# Antibody edits against a ubiquitin-like domain

The starting design was an antibody Fv modelled against the strands and loops of a ubiquitin-like domain-containing protein from Percomorphaceae.

Target: MGEIYQVVVQDFTGKKICIDLCHTEEEMQRFTVGQLKEKITEKLPEAAGKLREEIRLTFADKRLEGDTSLLSEYGIHHLSIIWMVTIPVTSHM

Starting design: VH: EVQLVESGGGLVQPGGSLRLSCAASGFTSSLYDTHWVRQAPGKGLEWVAGILPYFGLTYYADSVKGRFTISADTSKNTAYLQMNSLRAEDTAVYYCARDKIDSIDSSDYWGQGTLVTVSS VL: DIQMTQSPSSLSASVGDRVTITCRASQDIEYFAAWYQQKPGKAPKLLISWGYRLQSGVPSRFSGSGSGTDFTLTISSLQPEDFATYYCQQYGGSSLTFGQGTKVEIK

Co-folded model of the target and the binder:
């Protein structure tokens, strides 16, 4: 029986989902913001097809900056709640 | 010591108004939501409203939308429930509770409750 | 709103009995279920979150199981202090809802 590392992603409308990340502490220590965004787009219909730049994530009082940043650097752990907003894509004028 | 204390309950006529307060002390973080949960005499628990001051978010049960307003004054560590157009079915003990906004392993904090009686 | 249908409404049991209480959500709530204990004149106390995670300070005779729509609270060996009312709660949607409660009484 293996461990599973999960987080909750919640938006400001109250929509919540569980995201399965990985199965080992070593993998969790290397898990990136970009990988999390990939998992989110795989599970949420409204996020499907969105560019990673269009998804903004907040943990506690900190914005998660950069897709290569590690989740562990923000103190994100098993069953952390991560807040999400999708930023509207604007056309060039 | 972490503590939540409700106040402002009392007897009120139908159609009247009351304002409940939930004063928090001993919390070391502002990253909590606050909820009001009520319990009519001899009945079960009913969630009423929630506020997350950090994001400016409020949520309401359908049974109270348009009549109740939840708010917070973070400088006073206090949340409020403004109850207008009160009805007999709003008679209950009102609890406030807090959970962390950053983990589902959050602590569970409740006040002692304050009684609201809506009667002619 | 997501409805939580809790069963049974009440039960009578003796100290040492295994007690099982069930709750069904009206839609899939993944693991977003909690269990509370309430004694007369007291505020509710959280026992279980995330469907199965025992809260700090809660005796190990309490356990939760389930995901999706069907959830169970089990007390493996009922103690005198466990006579109380138990509530399930969902927090998977924008609103929170409680089950109607299960009163556990001494036989």
């Amino acid at each position: 029986m293996g461990e599973i590392y999960q987080v909750v992603v919640q938006d400001f409308t109250g929509k919540k989902i569980c995201i399965d990340l990985c199965h080992t502490e070593e993998e969790m220590q290397r898990f990136t913001v970009g990988q999390l965004k990939e998992k989110i787009t795989e599970k949420l219909p409204e996020a499907a097809g969105k560019l990673r730049e269009e998804i903004r994530l907040t943990f506690a009082d900190k914005r998660l900056e950069g897709d290569t940043s590690l989740l562990s650097e923000y103190g994100i752990h098993h069953l952390s709640i991560i807040w999400m907003v999708t930023i509207p894509v604007t056309s060039h004028m | 010591e972490v503590q939540l204390v409700e106040s402002g309950g009392g007897l009120v006529q139908p159609g009247g108004s009351l304002r409940l307060s939930c004063a928090a002390s001993g919390f070391t973080s502002s990253l909590y939501d606050t909820h009001w949960v009520r319990q009519a005499p001899g009945k079960g628990l009913e969630w009423v409203a929630g506020i997350l001051p950090y994001f400016g978010l409020t949520y309401y049960a359908d049974s109270v939308k348009g009549r109740f307003t939840i708010s917070a004054d973070t400088s006073k560590n206090t949340a409020y429930l403004q109850m207008n157009s009160l009805r007999a079915e709003d008679t209950a003990v009102y609890y406030c509770a807090r959970d962390k906004i950053d983990s589902i392993d959050s602590s569970d904090y409740w006040g002692q409750g304050t009684l609201v009686t809506v009667s002619s | 709103d997501i409805q939580m249908t809790q069963s049974p409404s009440s039960l009578s049991a003796s100290v040492g009995d295994r007690v099982t209480i069930t709750c069904r959500a009206s839609q899939d709530i993944e693991y977003f279920a909690a269990w509370y204990q309430q004694k007369p004149g007291k505020a509710p106390k959280l026992l279980i979150s995330w469907g199965y995670r025992l809260q700090s300070g809660v005796p190990s005779r309490f356990s939760g199981s389930g995901s999706g729509t069907d959830f169970t609270l089990t007390i493996s060996s009922l103690q005198p202090e466990d006579f109380a009312t138990y509530y399930c709660q969902q927090y998977g949607g924008s609103s929170l809802t409680f089950g109607q409660g299960t009163k556990v009484e001494i036989k």

Numbering runs sequentially along each chain, without an antibody scheme. All structures and binding outcomes here came from computation, not experiment.

Heavy-chain CDR-H2 covered target Phe12 and Trp83, while CDR-H3 formed backbone hydrogen bonds with target Leu79, Ile81 and Trp83. Light-chain Phe32 and Trp50 lay over the strands around target Val8, light-chain Glu30 made a salt bridge with target Lys43, and CDR-L3 hydrogen-bonded to target Lys16.

Each design was made from and compared with the baseline, the best design up to that point.

## Heavy-chain Tyr54His and Asp105Trp, light-chain Gly92Ser

Predicted affinity fell. Heavy-chain His54 traded the tyrosine's hydrogen bond to the target Asp61 backbone for one to Trp83. Heavy-chain Trp105 settled against target Leu79, and light-chain Ser92 paired with the target Lys16 backbone. These gains were perhaps outweighed by hydrogen bonds lost from heavy-chain Ile101 to target Trp83 and from light-chain Trp50 to target Gln6.

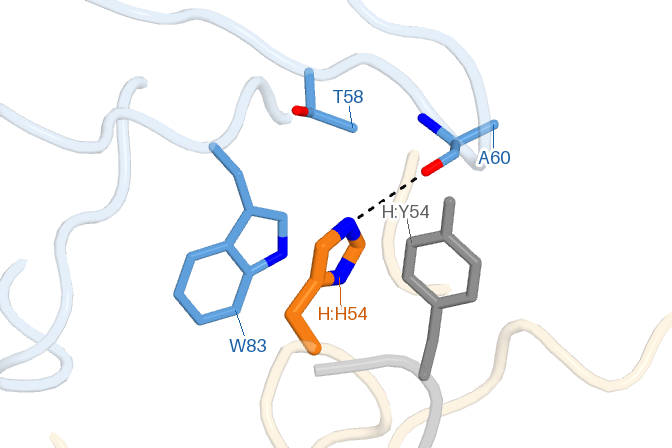
Heavy-chain Tyr54His near target Thr58, Ala60 and Trp83, with the old side chain gray, the new one orange and the target blue. These views use one predicted model apiece and draw its polar contacts as dashes; the discussion ignores those that don't recur across predictions.

## Heavy-chain Leu31Phe and Phe55Tyr, light-chain Tyr31Phe and Ser94Gly

This design suffered a large fall in predicted affinity. Heavy-chain Phe55 had nestled among target Phe12, Thr58 and Trp83, but tyrosine, with its added hydroxyl, rested on Val85 instead. Heavy-chain residue 31 shifted from target Ala60 to Asp61, and light-chain residue 31 lost its faint contact with target Gln6. Light-chain Gly94 did gain a backbone bond to target Gly14.

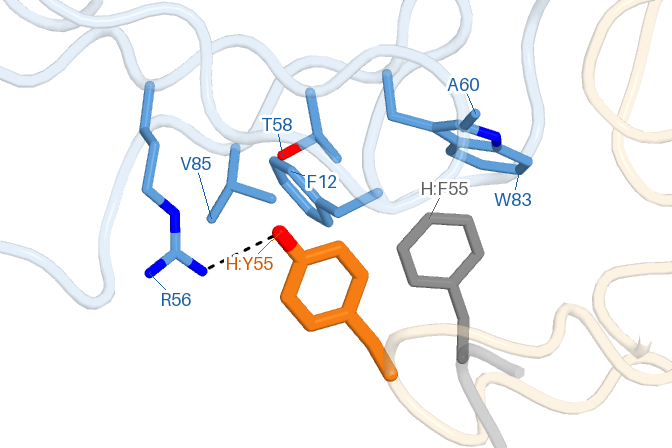
Heavy-chain Phe55Tyr with target Phe12, Thr58, Trp83 and Val85.

## Heavy-chain Phe55Tyr, Asp102Ile and Ile104Pro

Predicted affinity dropped sharply. Proline has no amide hydrogen to donate, and heavy-chain Pro104 lost the backbone bond to target Leu79, a plausible cause. Heavy-chain Tyr55 held on to target Trp83 alone, whereas heavy-chain Ile102 preserved the aspartate's contacts.

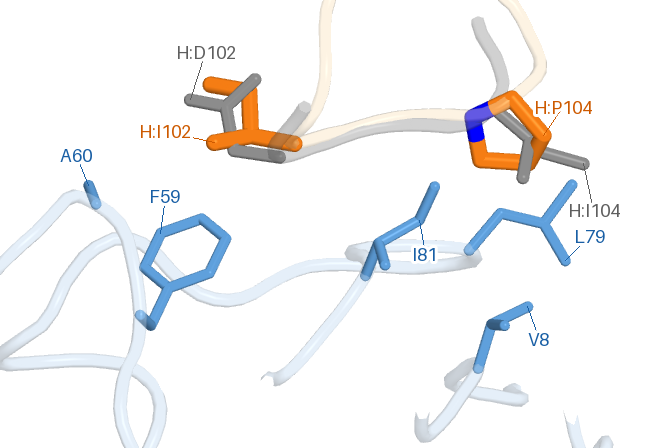
Heavy-chain Asp102Ile and Ile104Pro beside target Phe59, Ala60, Leu79 and Ile81.

## Heavy-chain Leu31Arg and Ile104Thr, light-chain Glu30Asp and Tyr31Arg

The edits brought a steep fall in predicted affinity, and the antibody could not be placed reliably. Heavy-chain Leu31 and Ile104 had given nonpolar cover to target Ala60, Leu79 and Ile81, and both became polar. The shorter light-chain Asp30 may also have struggled to reach target Lys43, but these explanations remained guesses.

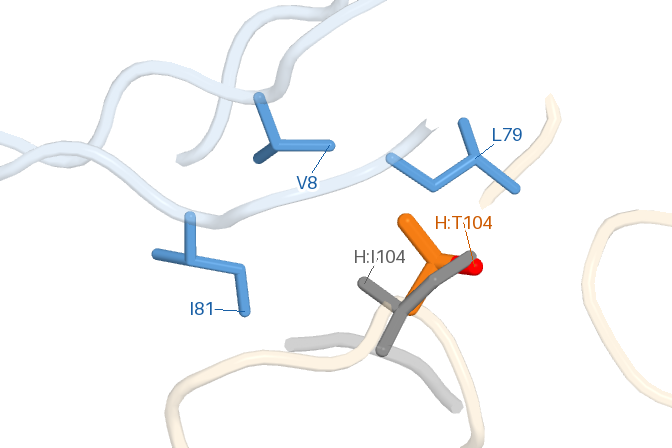
Heavy-chain Ile104Thr with target Val8, Leu79 and Ile81.

## Heavy-chain Leu52Ile, Phe55Ile and Ile101Tyr, light-chain Tyr31Leu

Here predicted affinity fell. Both new heavy-chain isoleucines met target Trp83, but Ile55 missed Phe12 and Thr58. Heavy-chain Tyr101 gave up the backbone bond to target Trp83 and leaned on Ala60, possibly displacing heavy-chain Leu31 and Asp102, which both left that residue. The aspartate also lost its backbone bond to target Ile81. Light-chain Leu31 found no lasting partner.

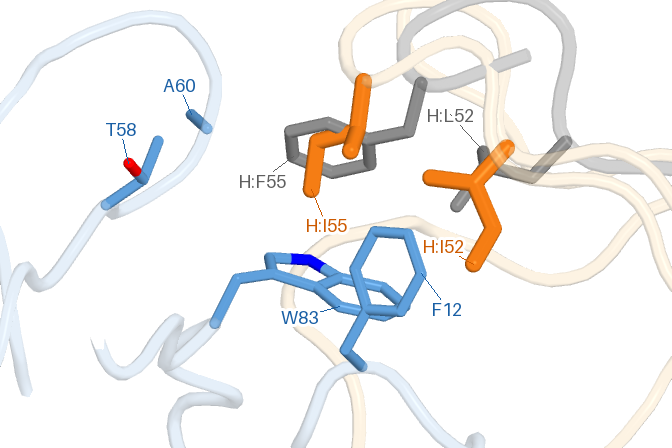
Heavy-chain Phe55Ile and Leu52Ile near target Phe12, Thr58 and Trp83.

## Heavy-chain Tyr54Val, Phe55Pro and Ile104Met, light-chain Tyr91Leu

A fall in predicted affinity followed. Heavy-chain Val54 could not supply the tyrosine's hydrogen bond to target Asp61, and heavy-chain Pro55 left the aromatic patch for target Val85. Heavy-chain Met104 shifted its side chain from target Leu79 to Val8. Both it and light-chain Leu91 retained their backbone bonds, so the cost may have lain in CDR-H2.

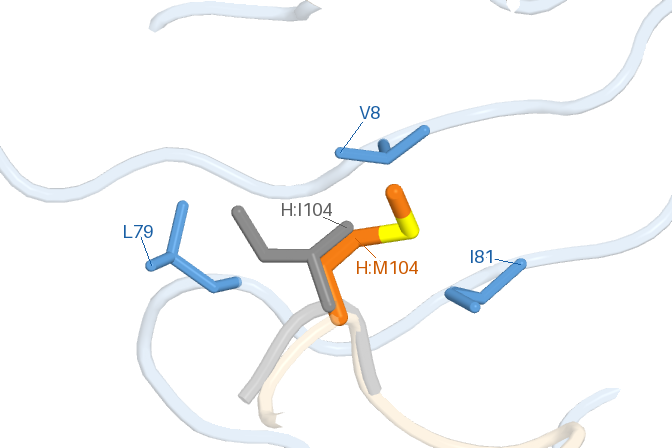
Heavy-chain Ile104Met beside target Val8, Leu79 and Ile81.

## Heavy-chain Tyr59Val, light-chain Glu30Leu, Phe32Trp and Gly93Gln

Predicted affinity fell far, and no dependable binding position emerged. Light-chain Leu30 could not form the salt bridge with target Lys43, and light-chain Trp32 may have been too bulky for the site at target Val8, Lys16 and Ile17. Neither idea could be checked against contacts.

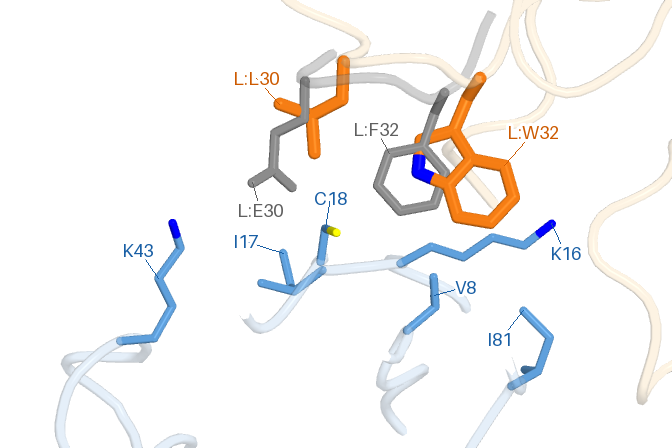
Light-chain Phe32Trp and Glu30Leu with target Val8, Lys16, Ile17, Cys18 and Lys43.

## Heavy-chain Ile101Ala and Asp102Ile, light-chain Ser94Ala

Predicted affinity rose, and these edits were carried forward as the new baseline. Heavy-chain Ile102 kept the backbone bond to target Ile81 and offered target Phe59 and Ala60 a nonpolar partner, probably a better match than a carboxylate. It had also appeared in an earlier design that fell, so it was no guarantee.

Heavy-chain Ala101 lost the bond to target Trp83 and only grazed Ile81, while light-chain Ala94 gained a backbone bond to target Gly14. Elsewhere, heavy-chain Tyr59 engaged target Thr13 and the Phe12 backbone. No single edit could be credited.

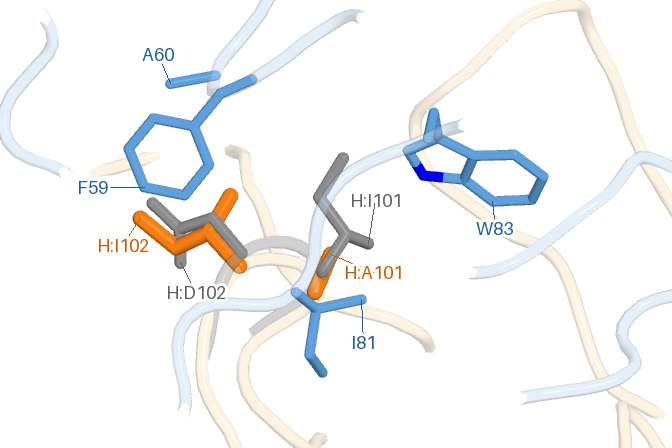
Heavy-chain Asp102Ile and Ile101Ala near target Phe59, Ala60, Ile81 and Trp83.

## Heavy-chain Tyr54Trp, Leu57Lys and Ala101Leu

The result was a large fall in predicted affinity. Heavy-chain Trp54 moved from target Asp61 to Thr58 while staying on Trp83. Heavy-chain Leu101 also reached target Trp83, and heavy-chain Lys57 left it. The added bulk may have pushed CDR-H3 out of position, since its backbone bonds to target Leu79 and Ile81 disappeared.

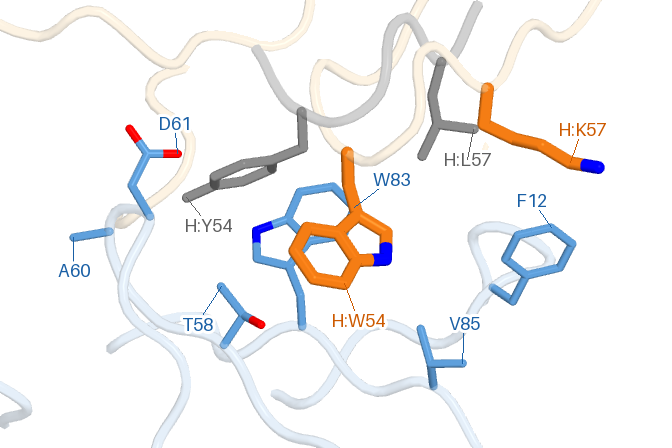
Heavy-chain Tyr54Trp and Leu57Lys with target Phe12, Thr58, Asp61 and Trp83.

## Heavy-chain Leu31Phe and Ile104Pro, light-chain Arg53Ile

Predicted affinity went down. Proline at heavy-chain 104 again removed the backbone bond to target Leu79, and it lost Val8 and Ile81 as well. Light-chain Ile53, shorter than arginine, hardly reached target Leu79. Heavy-chain Phe31 added contact with target Asp61, apparently too little to compensate.

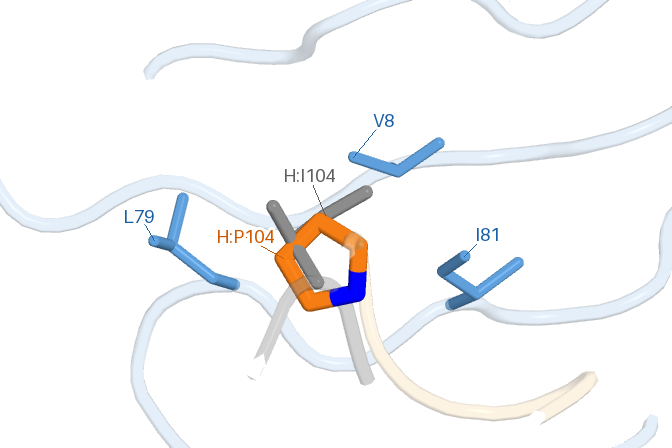
Heavy-chain Ile104Pro beside target Val8, Leu79 and Ile81.

## Heavy-chain Leu57Ser and Ile104Asn, light-chain Gly92Arg

Predicted affinity held about level, and the baseline was retained. Heavy-chain Ser57 shed most of the leucine's contact with target Phe12 and Trp83. Heavy-chain Asn104 lost target Val8 and Ile81 but, unlike proline, kept the Leu79 backbone bond. Light-chain Arg92 added a hydrogen bond to the target Lys16 backbone, though it brought positive charge near Lys15. Gains and losses may have cancelled.

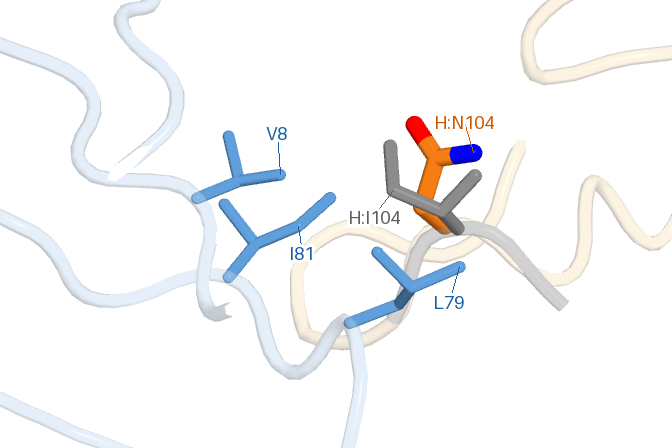
Heavy-chain Ile104Asn near target Val8, Leu79 and Ile81.

## Heavy-chain Tyr54Leu, Tyr59Asp and Ala101Leu, light-chain Arg53Tyr

This combination sent predicted affinity far down, probably through several losses together. Heavy-chain Leu54 left target Trp83 and only brushed Asp61. Heavy-chain Asp59 lost the tyrosine's hold on target Phe12 and Thr13, and light-chain Tyr53 came away from target Leu79. Heavy-chain Leu101 added little contact.

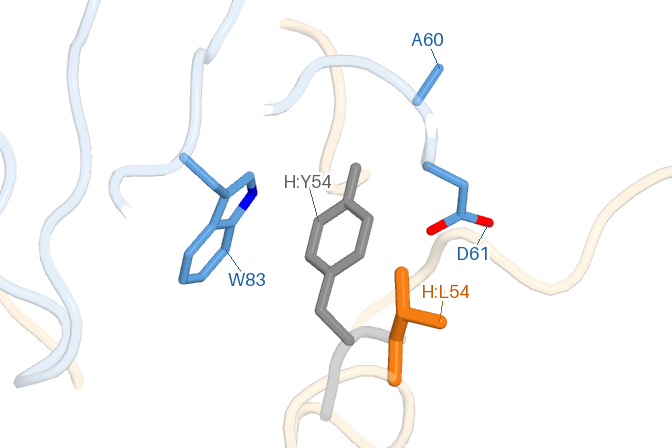
Heavy-chain Tyr54Leu with target Ala60, Asp61 and Trp83.

## Heavy-chain Phe55Arg and Asp99Glu, light-chain Gly92Gln and Gly93Thr

Predicted affinity rose, making this design the baseline. Light-chain Gln92 kept the glycine's backbone pairing with target Lys16, added a further hydrogen bond to that backbone and lay against Lys15. Being neutral, it avoided the charge repulsion possible with arginine.

Heavy-chain Phe55 had drifted off the target in the previous baseline, whereas Arg55 rested on target Trp83, whose ring can suit a cation. Light-chain Thr93 gave up a bond to target Lys16, and heavy-chain residue 99 stayed out of contact. The new contacts plausibly explained the rise, though neither was tested alone.

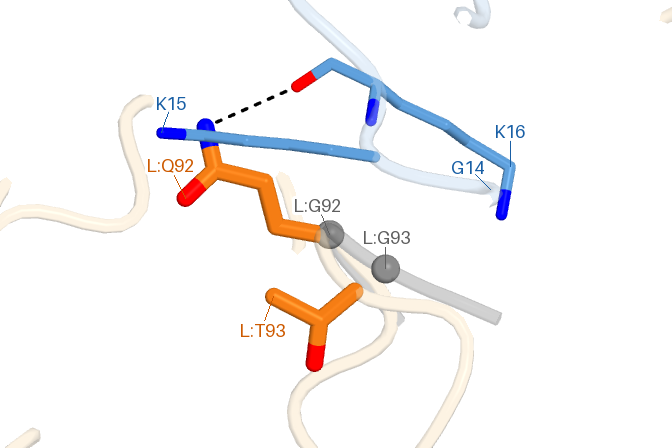
Light-chain Gly92Gln and Gly93Thr beside target Gly14, Lys15 and Lys16.

## Heavy-chain Ala101Lys, light-chain Phe32Trp and Arg53Thr

Predicted affinity fell steeply. Despite its larger ring, light-chain Trp32 lost target Ile17 and Cys18, suggesting a poor fit. Light-chain Thr53 fell short of target Leu79. Heavy-chain Lys101 found a hydrogen bond to target Gln10, but heavy-chain Ile104 and light-chain Glu30 lost theirs to the backbones of target Leu79 and Cys18, respectively.

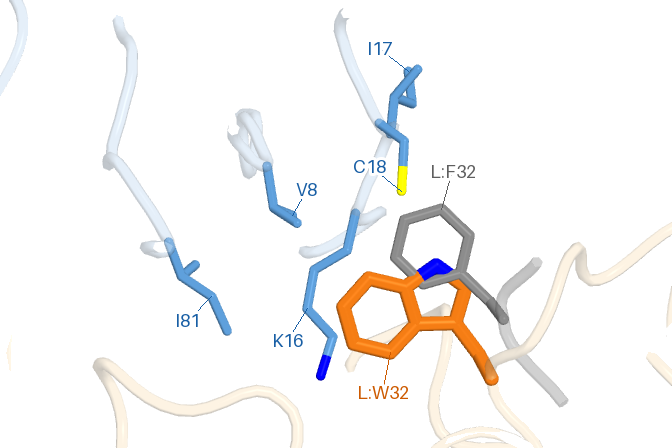
Light-chain Phe32Trp near target Val8, Lys16, Ile17 and Cys18.

## Heavy-chain Leu31Met and Ser103Thr, light-chain Phe32Leu and Gln92Leu

With these edits, predicted affinity fell. Light-chain Leu32 no longer covered target Val8 or Ile17, and light-chain Leu92, lacking an amide side chain, lost the extra bond to target Lys16. Heavy-chain Met31 loosened from target Ala60. A new bond from heavy-chain Thr103 to the target Leu79 backbone apparently did not offset this.

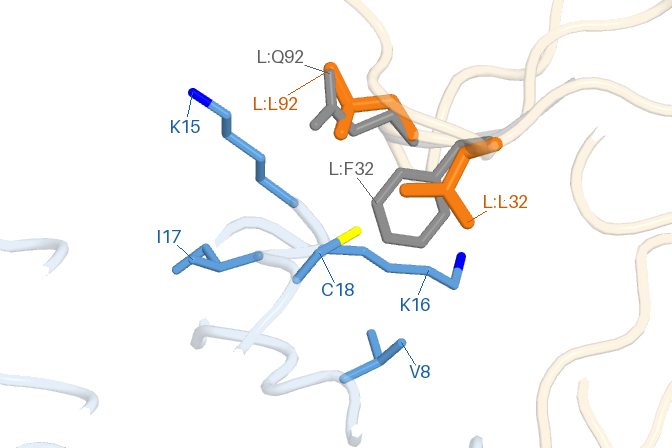
Light-chain Phe32Leu and Gln92Leu with target Val8, Lys15, Lys16, Ile17 and Cys18.

## The resulting design

The best design carried heavy-chain Phe55Arg, Asp99Glu, Ile101Ala and Asp102Ile with light-chain Gly92Gln, Gly93Thr and Ser94Ala. Its predicted affinity was far above that of the start, and its interface was modelled with confidence.

Final design: VH: EVQLVESGGGLVQPGGSLRLSCAASGFTSSLYDTHWVRQAPGKGLEWVAGILPYRGLTYYADSVKGRFTISADTSKNTAYLQMNSLRAEDTAVYYCAREKAISIDSSDYWGQGTLVTVSS VL: DIQMTQSPSSLSASVGDRVTITCRASQDIEYFAAWYQQKPGKAPKLLISWGYRLQSGVPSRFSGSGSGTDFTLTISSLQPEDFATYYCQQYQTASLTFGQGTKVEIK

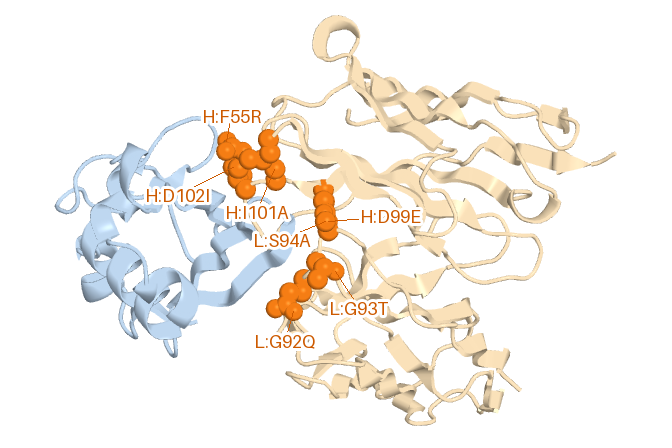
The whole final complex, with the target pale blue, the antibody pale orange and side chains that differ from the start as orange spheres.

## What the target wants

Edits always came in groups, so these preferences are inferences. The predictions favored backbone pairing from heavy-chain 102 and 104 to target Ile81 and Leu79. Isoleucine suited both positions, with a small alanine at heavy-chain 101. Around target Phe12, Thr13 and Trp83, they favored heavy-chain Arg55, Leu57 and Tyr59, with heavy-chain Leu31 against target Ala60.

On the light chain, they favored acidic Glu30 facing target Lys43, Phe32 spanning target Val8 and Lys16 to Cys18, Trp50 bonded to target Gln6, and a long Arg53 reaching target Leu79. A neutral hydrogen-bonding side chain, glutamine, suited light-chain 92 beside target Lys15 and Lys16.

The predictions disfavored designs with proline at heavy-chain 104, a large residue at heavy-chain 101, tryptophan or leucine at light-chain 32, or a replacement for light-chain Glu30 or Arg53.